Mutating an antibody Fv against an HTH-like domain-containing protein from Paenibacillaceae

Target sequence: MCSIFKVSRSGYYNWRNSTASPQSVRKALLLQRITYHFNDNQGRIGSPTVTILLRQEGHKGSERTVGKYMRELGLRYGRG

Starting heavy (HC) and light (LC) chains, each numbered sequentially: VH: QVQLLESGGKLVKPGGSLRLSCAASGFTFSDNDMIWIRQAPGKGLEWISYINDDGSTIIYADSLMGRFTISRDNAKNSLYLQMNSLRTEDTAVYYCARGREYRYSASGYVYITDHWGQGTLVTVSS VL: DIVMTQSPLSLPVTPGEPASISCRSSQSLVRSGGYYNLEWYLQKPGQSPQLLIYLAFARASGVPDRFSGSGSGTDFTLKISRVEAEDAGVYYCMQEYKGIRTFGGGTKVEIK

Predicted structure:
């Protein structure tokens, strides 16, 4: 899977002089995709389904982590 | 530690020309994209131009109508904005900013604008 | 160009209370299979803008955790959980698409 950032000697140096960290960038990009999939499914999916959709996009991540982030975002599976 | 310092802003008459400079320190300038943004007195922020790390990609806001030229000298850690045919509506504080491209896939990237200079005032008035 | 519309234009706030600033884009920033560039800045009186939030969700280094960003599609929000006097200034959102950057019109946060 392609990295979510350019990594080279230049890229490593840029991270050391930047206000953004590779970890924070990766989390933010994952949050963007979690929110997209939740909304694209009208809020009717939970973390197991979101995790599957993320894996189809090539993202690594446990269902536990995805569930934690959905809770942080206030994305509640509201299926009646 | 990252510092960007704009200079060259002054009073000029309409139709005149002016070159702004942005001196960079505290990072490897040649590894970073650069951006010019301006702010007219009492108004919001307006993006002007972008130049990538080696100068091979340059993008301008359509509103400039070809009157401004962005350039960089990586040996001098300096960014420039040449402004020609100046108009009163070009009166503004001009900021340089550092931008970074993060590639997340073979075909995708995002940008982060993480540091701004202190600005330099250009006044265009008869 | 994508137009970014901020609301409210002015936001007087009592210290210690929450604040919420909205930014709405003229077209969706969210792309199937892609990521988007949405940033929030604070310009304190007499200062240049400083980055608060990048990629819609991430706090820049040194930004207190009372600041948070959220949103998707066309609707994005910056929240301040407990406003402090040092938070006064003008807040701007900004997006980038295919190299073109556009800013919201700004929201002035005033401490009353």
């Amino acid at each position: 899977m392609c990295s979510i950032f350019k990594v080279s000697r230049s890229g490593y140096y840029n991270w050391r002089n930047s206000t953004a960290s590779p970890q924070s960038v990766r989390k933010a990009l994952l949050l963007q995709r979690i929110t997209y999939h939740f909304n694209d499914n009208q809020g009717r999916i939970g973390s197991p389904t979101v995790t599957i959709l993320l894996r189809q996009e090539g993202h690594k991540g446990s269902e536990r982590t995805v569930g934690k982030y959905m809770r942080e975002l206030g994305l509640r599976y509201g299926r009646g | 530690q990252v510092q960007l310092l704009e200079s060259g802003g002054k009073l000029v008459k309409p139709g005149g020309s002016l070159r702004l400079s942005c001196a960079a320190s505290g990072f490897t300038f040649s590894d970073n994209d650069m951006i010019w943004i301006r702010q007219a007195p009492g108004k919001g922020l307006e993006w002007i131009s972008y130049i990538n790390d080696d100068g091979s990609t340059i993008i301008y806001a359509d509103s400039l109508m070809g009157r401004f030229t962005i350039s960089r000298d990586n040996a001098k850690n300096s960014l420039y904005l040449q402004m020609n045919s100046l108009r009163t509506e070009d009166t503004a504080v001009y900021y340089c900013a550092r931008g970074r491209e993060y590639r997340y896939s073979a075909s995708g990237y995002v940008y982060i604008t993480d540091h701004w200079g202190q600005g330099t005032l250009v006044t265009v008035s008869s | 160009d994508i137009v970014m519309t901020q609301s409210p234009l002015s936001l007087p706030v009592t210290p210690g209370e929450p604040a919420s600033i909205s930014c709405r884009s003229s077209q969706s920033l969210v792309r199937s299979g892609g990521y988007y560039n949405l940033e929030w800045y604070l310009q304190k009186p007499g200062q240049s803008p400083q980055l608060l939030i990048y990629l819609a969700f991430a706090r820049a280094s040194g930004v207190p955790d009372r600041f948070s960003g959220s949103g998707s599609g066309t609707d994005f929000t910056l929240k301040i959980s407990r406003v402090e006097a040092e938070d006064a200034g003008v807040y701007y959102c900004m997006q980038e698409y295919k190299g073109i950057r556009t800013f919201g019109g700004g929201t002035k946060v005033e401490i009353k």

All structures and binding effects described here are predicted by computation, and none has been measured.

1. Problem: LC Leu55 rests against target Val25, Ala28 and Leu29, with a backbone hydrogen bond to Gln32. What does LC p.Leu55Met do? Solution: The modelled interface deteriorates sharply, so the starting design remains the current lead. Methionine keeps the same partners, but LC Tyr35 loses its packing against target Arg33 and its hydrogen bond to His59. A longer, unbranched side chain may fit this hydrophobic patch in a way that disturbs nearby contacts.

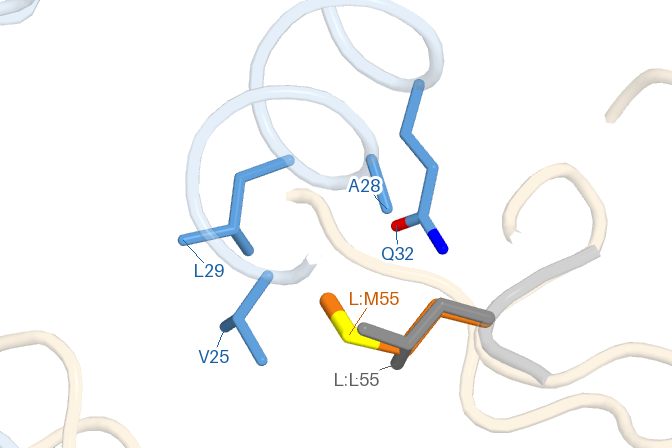
LC p.Leu55Met, old side chain gray and new orange, with target Val25, Ala28, Leu29 and Gln32 in blue. In every panel, a dashed line is a polar contact in that particular model; the text goes by what most predictions agree on, which may be fewer bonds.

2. Problem: LC Tyr36 meets target Gln32 through packing and a backbone hydrogen bond. How does LC p.Tyr36Phe fare? Solution: It scores above the starting design and becomes the current lead. Both contacts survive, and LC Phe57 now also reaches target Ala28. Neither contact needs the hydroxyl, and removing it may avoid the cost of shielding a polar group from water.

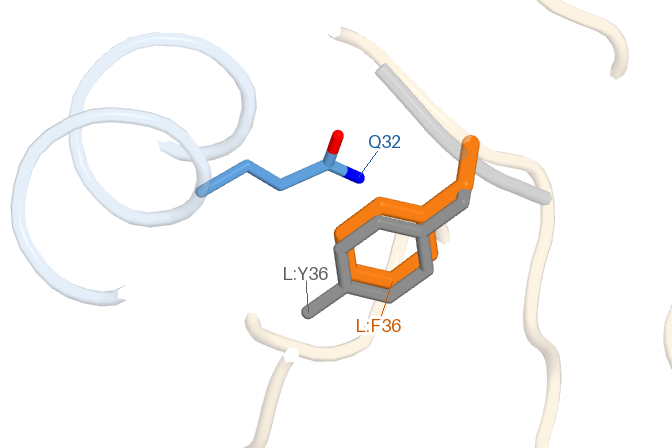
LC p.Tyr36Phe beside target Gln32.

3. Problem: HC Tyr102 touches target Tyr13 and Val25, and the LC Gly34 backbone bonds to target Arg33. LC Tyr35 contacts target Leu29, Arg33 and His59, while LC Leu55 covers its hydrophobic patch. What follows from HC p.Tyr102Leu with LC p.Gly34Leu/p.Tyr35Ile/p.Leu55Phe? Solution: The mutant scores far below the current lead. It cannot be placed reliably on the target, so its contacts are unknown. Reshaping four contact residues at once probably spoils the fit, but none can be blamed individually.

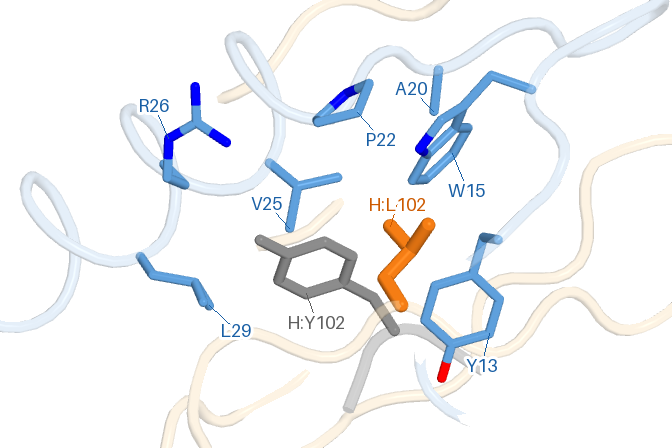
HC p.Tyr102Leu laid onto the earlier pose, near target Tyr13, Trp15 and Val25.

4. Problem: LC Tyr35 lies against target Leu29, Arg33 and His59, and hydrogen bonds to that histidine. What is the effect of LC p.Tyr35Leu? Solution: The modelled interface deteriorates greatly. Leucine still touches Leu29 and Arg33 but loses His59 entirely, and the binder shifts. Spanning all three target residues seems to need the reach and flat face of an aromatic ring.

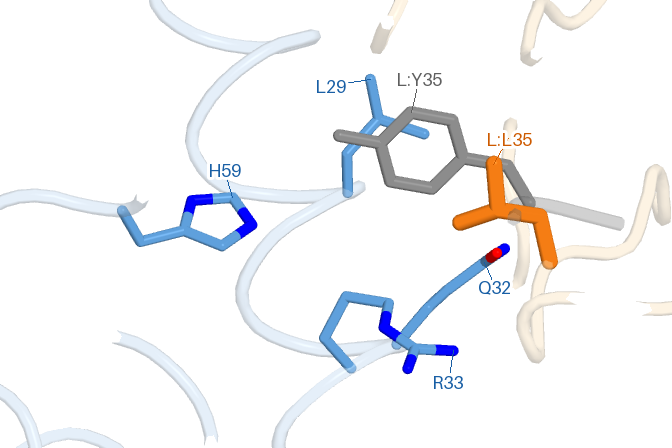
LC p.Tyr35Leu with target Leu29, Gln32, Arg33 and His59.

5. Problem: HC Arg100 hydrogen bonds to target Ser18, and LC Tyr35 to target His59. How does HC p.Arg100Val with LC p.Tyr35Phe compare? Solution: The modelled interface improves, and both mutations enter the current lead. LC Phe35 spans target Leu29, Arg33 and His59 without the hydrogen bond, suggesting that the ring suffices. HC Val100 and Tyr102 pick up target Lys6, and the tyrosine also bonds to the target Ala20 backbone. The credit cannot be divided between the mutations.

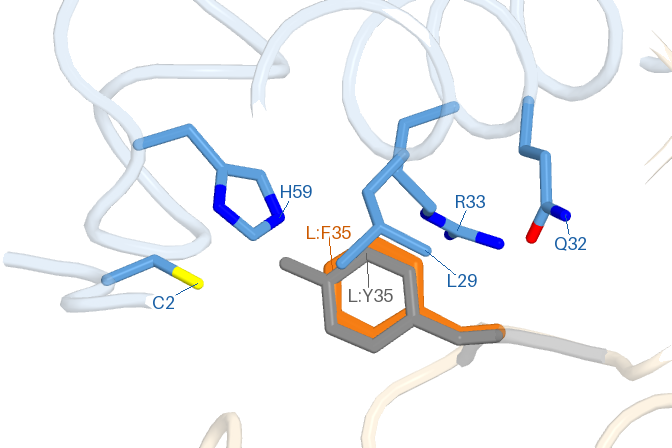
LC p.Tyr35Phe among target Cys2, Leu29, Gln32, Arg33 and His59.

6. Problem: HC Asn32 has no consistent partner on the target. Does HC p.Asn32Thr matter? Solution: It scores about level with the current lead and is not kept. Threonine only grazes target Asn14, while HC Asp31 gains a hydrogen bond to target Ser10 and HC Tyr104 meets target Leu29. These additions bring no clear predicted benefit.

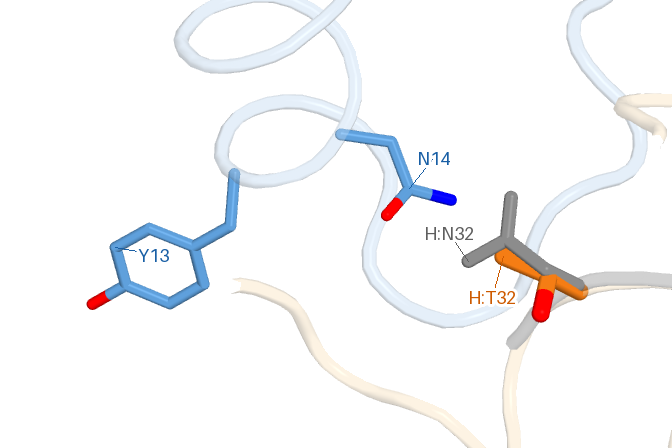
HC p.Asn32Thr near target Tyr13 and Asn14.

7. Problem: HC Ser56 makes no lasting contact, and LC Ser61 sits against target Thr19. What comes of HC p.Ser56Arg with LC p.Ser61Leu? Solution: The modelled interface is essentially unchanged, and the current lead stays. The leucine keeps the Thr19 contact, while the arginine brings its positive charge near target Arg9. Both sites may be tolerant, or a packing gain may offset some repulsion.

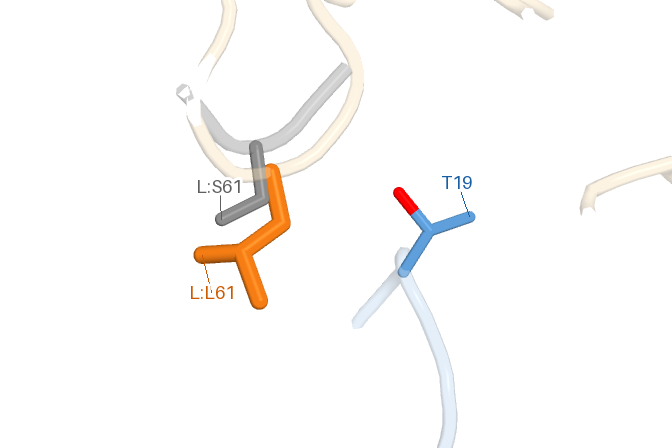
LC p.Ser61Leu beside target Thr19.

8. Problem: HC Phe27 lacks a regular partner, while LC Phe35 spans target Leu29, Arg33 and His59. Where does HC p.Phe27Glu with LC p.Phe35Tyr land? Solution: It roughly ties with the current lead, and neither mutation is retained. The glutamate touches and hydrogen bonds to target Asn17, and the tyrosine recovers its bond to His59, but the third HC loop loses contacts with target Phe5 and Lys6. Gains and losses plausibly cancel.

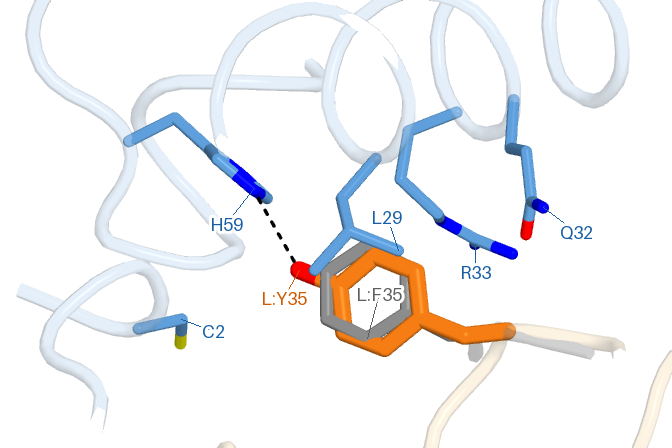
LC p.Phe35Tyr with target Leu29, Arg33 and His59.

9. Problem: HC Thr57 has no stable contact, HC Val100 meets target Lys6, HC Glu101 brushes target Lys6 and Val7, and LC Phe36 holds target Gln32. What do HC p.Thr57Ser/p.Val100Arg/p.Glu101Asp and LC p.Phe36Tyr do together? Solution: The mutant scores below the current lead. In a shifted pose, the serine remains idle, the arginine skims target Ser10 and Asn14, the aspartate meets target Ser8, and the tyrosine keeps Gln32. HC Tyr102 loses its Lys6 contact and its bond to target Ala20. Undoing the favorable LC Phe36 mutation probably contributes, though the others may too.

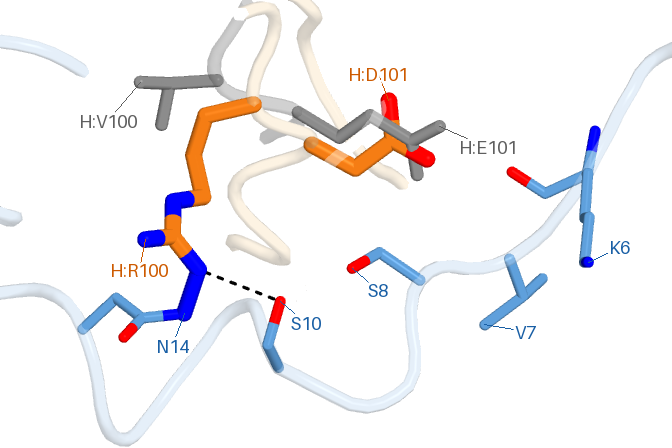
HC p.Val100Arg/p.Glu101Asp near target Lys6, Val7, Ser8, Ser10 and Asn14.

10. Problem: LC Phe35 covers target Leu29, Arg33 and His59, and LC Phe57 covers target Ala28, Leu31, Gln32, Thr35 and Leu73. What happens with LC p.Phe35Leu/p.Phe57Leu? Solution: The modelled interface deteriorates severely. LC Leu35 misses His59, LC Leu57 misses Ala28 and Thr35, and LC Leu55 slips off target Val25. Leucine appears too small for these broad surfaces. However, leucine at LC position 35 is already very costly alone, so the separate effect at 57 is uncertain.

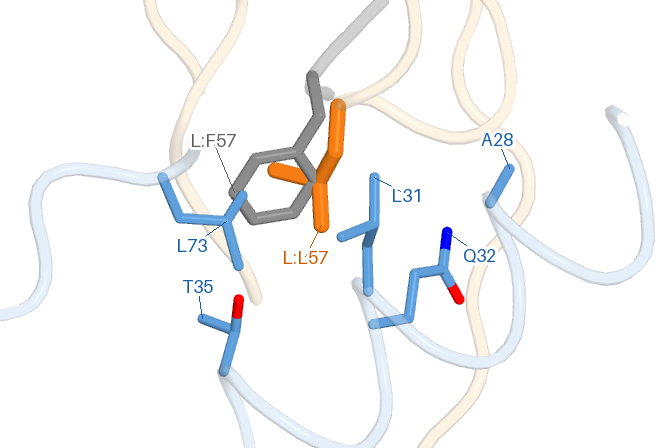
LC p.Phe57Leu with target Ala28, Leu31, Gln32, Thr35 and Leu73.

11. Problem: HC Tyr102 now nestles among target Phe5, Lys6, Trp15, Ala20 and Val25, bonding to Ser18 and the Ala20 backbone. HC Asp54 has no regular partner, HC Glu101 grazes target Lys6 and Val7, and LC Phe36 holds target Gln32. How does HC p.Asp54Tyr/p.Glu101Lys/p.Tyr102Arg with LC p.Phe36Trp fare? Solution: It scores far below the current lead, and the pose moves. HC Arg102 preserves both hydrogen bonds but packs only against Val25. HC Tyr54 and Lys101 find no steady partner, and LC Trp36 keeps Gln32. Lost aromatic packing is a plausible cause, as is added positive charge near a basic target surface, but neither is isolated.

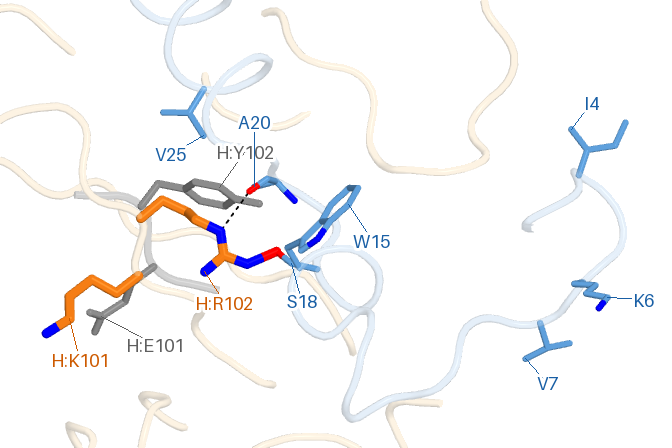
HC p.Glu101Lys/p.Tyr102Arg near target Lys6, Trp15, Ser18, Ala20 and Val25.

12. Problem: HC Asp31 lightly contacts target Ser8, Ser10 and Asn14. What does HC p.Asp31Glu change? Solution: The mutant is on a par with the current lead, which stands. The longer side chain reaches Ser10 to pack and hydrogen bond, while HC Val100 loses target Lys6. A surface hydrogen bond competes with water, which may explain why it adds so little.

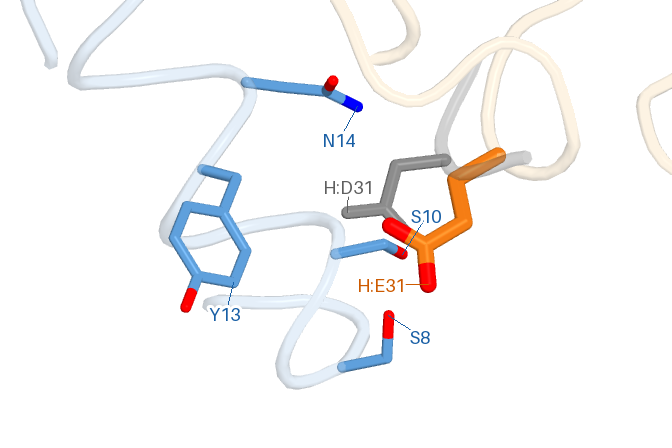
HC p.Asp31Glu with target Ser8, Ser10, Tyr13 and Asn14.

13. Problem: HC Arg98 bonds to the target Asn17 backbone, and HC Tyr102 fills the site around target Trp15 and Val25. HC Tyr109 and Val110 just reach target Val7 and Leu29, respectively. What results from HC p.Arg98Lys/p.Tyr102Lys/p.Tyr109Ile/p.Val110Lys? Solution: The modelled interface deteriorates drastically, leaving no dependable pose from which to read contacts. Charged lysines probably suit the hydrophobic surfaces facing HC positions 102 and 110 poorly, though any of the mutations could contribute.

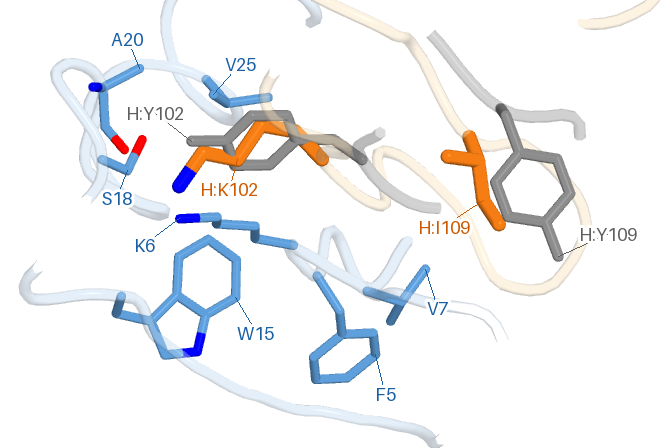
HC p.Tyr102Lys/p.Tyr109Ile laid onto the earlier pose, near target Val7, Trp15 and Val25.

14. Problem: HC Asn32 and LC Val30 make no consistent contacts, HC Glu101 skims target Lys6 and Val7, and HC Asp114 touches and hydrogen bonds to target Thr19. How does HC p.Asn32Thr/p.Glu101Asp/p.Asp114Thr with LC p.Val30Leu compare? Solution: It scores above the current lead and replaces it, carrying all four mutations forward. The binder shifts, and HC Thr32 bonds to target Asn14, HC Asp101 lies against target Arg9 with a backbone bond to Ser10, and HC Thr114 meets target Ser18. LC Leu30 remains unengaged, while HC Val100 trades target Lys6 for Trp15. HC Thr32 alone is neutral and HC Asp101 also occurs in a poorer mutant, so the gain may depend on the combination reseating the heavy chain.

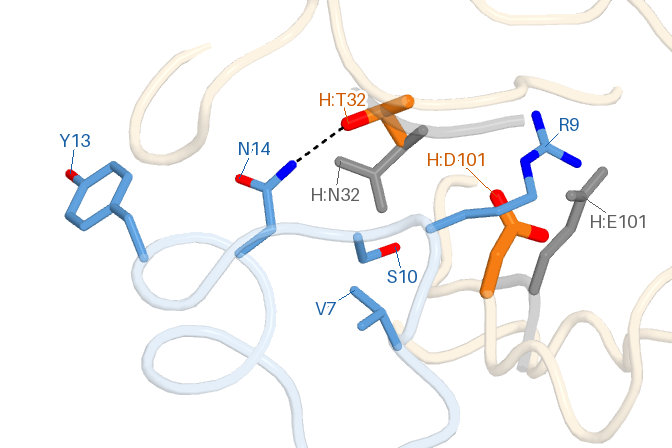
HC p.Asn32Thr/p.Glu101Asp with target Arg9, Ser10, Tyr13 and Asn14.

15. Problem: HC Phe27 now brushes target Tyr13, Asn14 and Asn17. What is the effect of HC p.Phe27Asn? Solution: The modelled interface deteriorates. Asparagine only grazes Tyr13. HC Val2 and Gly26 lose contacts with Asn17, and HC Thr28 loses its backbone bond to Asn14, although HC Asp31 gains a salt bridge to target Arg9. The ring may support the loop shape that positions its neighbors in this pose. Glutamate is tolerated here in mutant 8, but that precedes the shift.

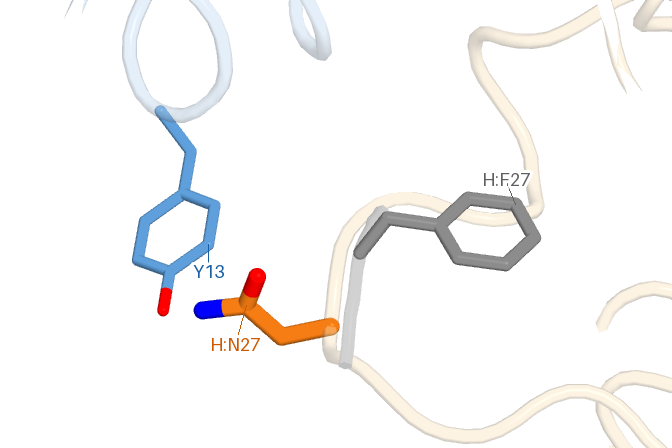
HC p.Phe27Asn near target Tyr13, with the old binder laid onto the new pose.

16. Problem: HC Tyr102 now lies across target Trp15, Pro22, Val25, Arg26 and Leu29. Where does HC p.Tyr102Val land? Solution: It scores far below the current lead, with no trustworthy placement on the target. This single mutation isolates the importance of the tyrosine. Short, branched valine probably cannot bridge so wide a surface, which agrees with the poor showing of the combinations carrying leucine, arginine or lysine here.

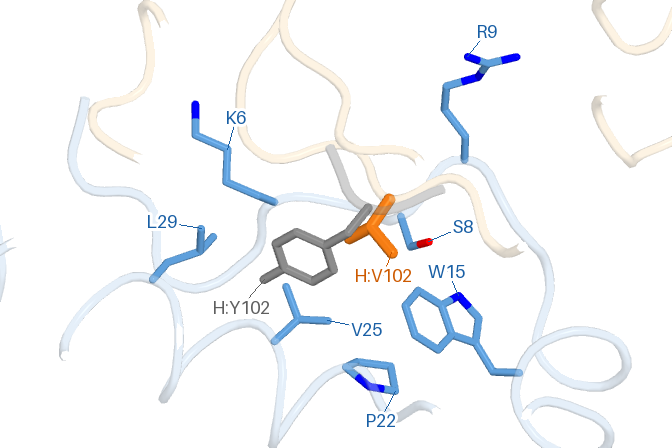
HC p.Tyr102Val laid onto the earlier pose, near target Trp15, Pro22, Val25 and Leu29.

17. Problem: HC Asp33 and Ser105 lack steady partners, HC Tyr102 covers the patch around target Trp15 and Val25, and LC Phe36 holds target Gln32. What follows from HC p.Asp33Glu/p.Tyr102Asp/p.Ser105Tyr with LC p.Phe36Asp? Solution: The modelled interface deteriorates steeply, and no reliable pose emerges. Exchanging two packing rings for small, charged aspartates likely removes surface contact and makes burial costly, although the individual effects cannot be separated.

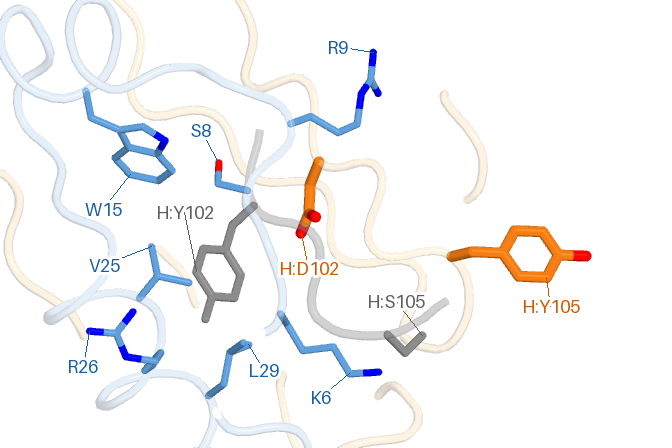
HC p.Tyr102Asp/p.Ser105Tyr laid onto the earlier pose, near target Trp15, Val25, Arg26 and Leu29.

The best design overall is mutant 14, which scores far above the starting design and has a confidently predicted interface. It carries HC p.Asn32Thr/p.Arg100Val/p.Glu101Asp/p.Asp114Thr and LC p.Val30Leu/p.Tyr35Phe/p.Tyr36Phe.

Final sequence: VH: QVQLLESGGKLVKPGGSLRLSCAASGFTFSDTDMIWIRQAPGKGLEWISYINDDGSTIIYADSLMGRFTISRDNAKNSLYLQMNSLRTEDTAVYYCARGVDYRYSASGYVYITTHWGQGTLVTVSS VL: DIVMTQSPLSLPVTPGEPASISCRSSQSLLRSGGFFNLEWYLQKPGQSPQLLIYLAFARASGVPDRFSGSGSGTDFTLKISRVEAEDAGVYYCMQEYKGIRTFGGGTKVEIK

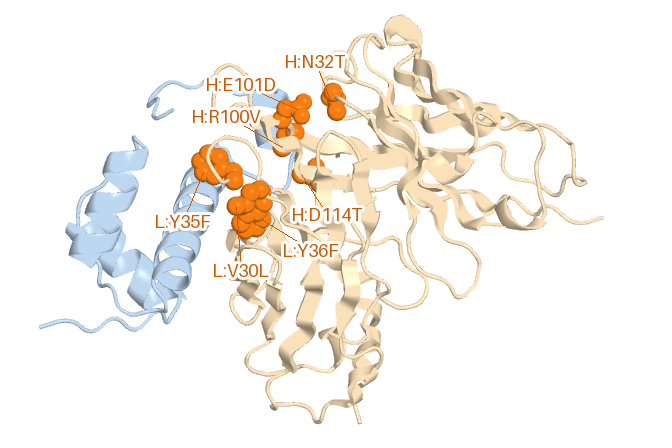
The final complex, target pale blue and binder pale orange, with side chains that differ from the start as orange spheres.

Against this target, the predictions favor aromatic rings spread along the helix from Val25 to Thr35. They prefer tyrosine at HC 102, bridging that helix and target Trp15, and phenylalanine or tyrosine at LC 35, reaching from target Leu29 to His59. At LC 36, phenylalanine outscores tyrosine against target Gln32. Leucine suits LC 55 much better than methionine, and phenylalanine is the safer choice at LC 57, though it is never tested alone.

Around target Arg9 to Ser18, the predictions favor compact HC residues as a set: Thr32, Val100, Asp101 and Thr114, with Phe27 apparently supporting the first loop. Extra polar contacts at the edge bring little by themselves. The main thing to avoid is replacing an interface ring with a smaller aliphatic or a charged side chain, even when its hydrogen bonds survive.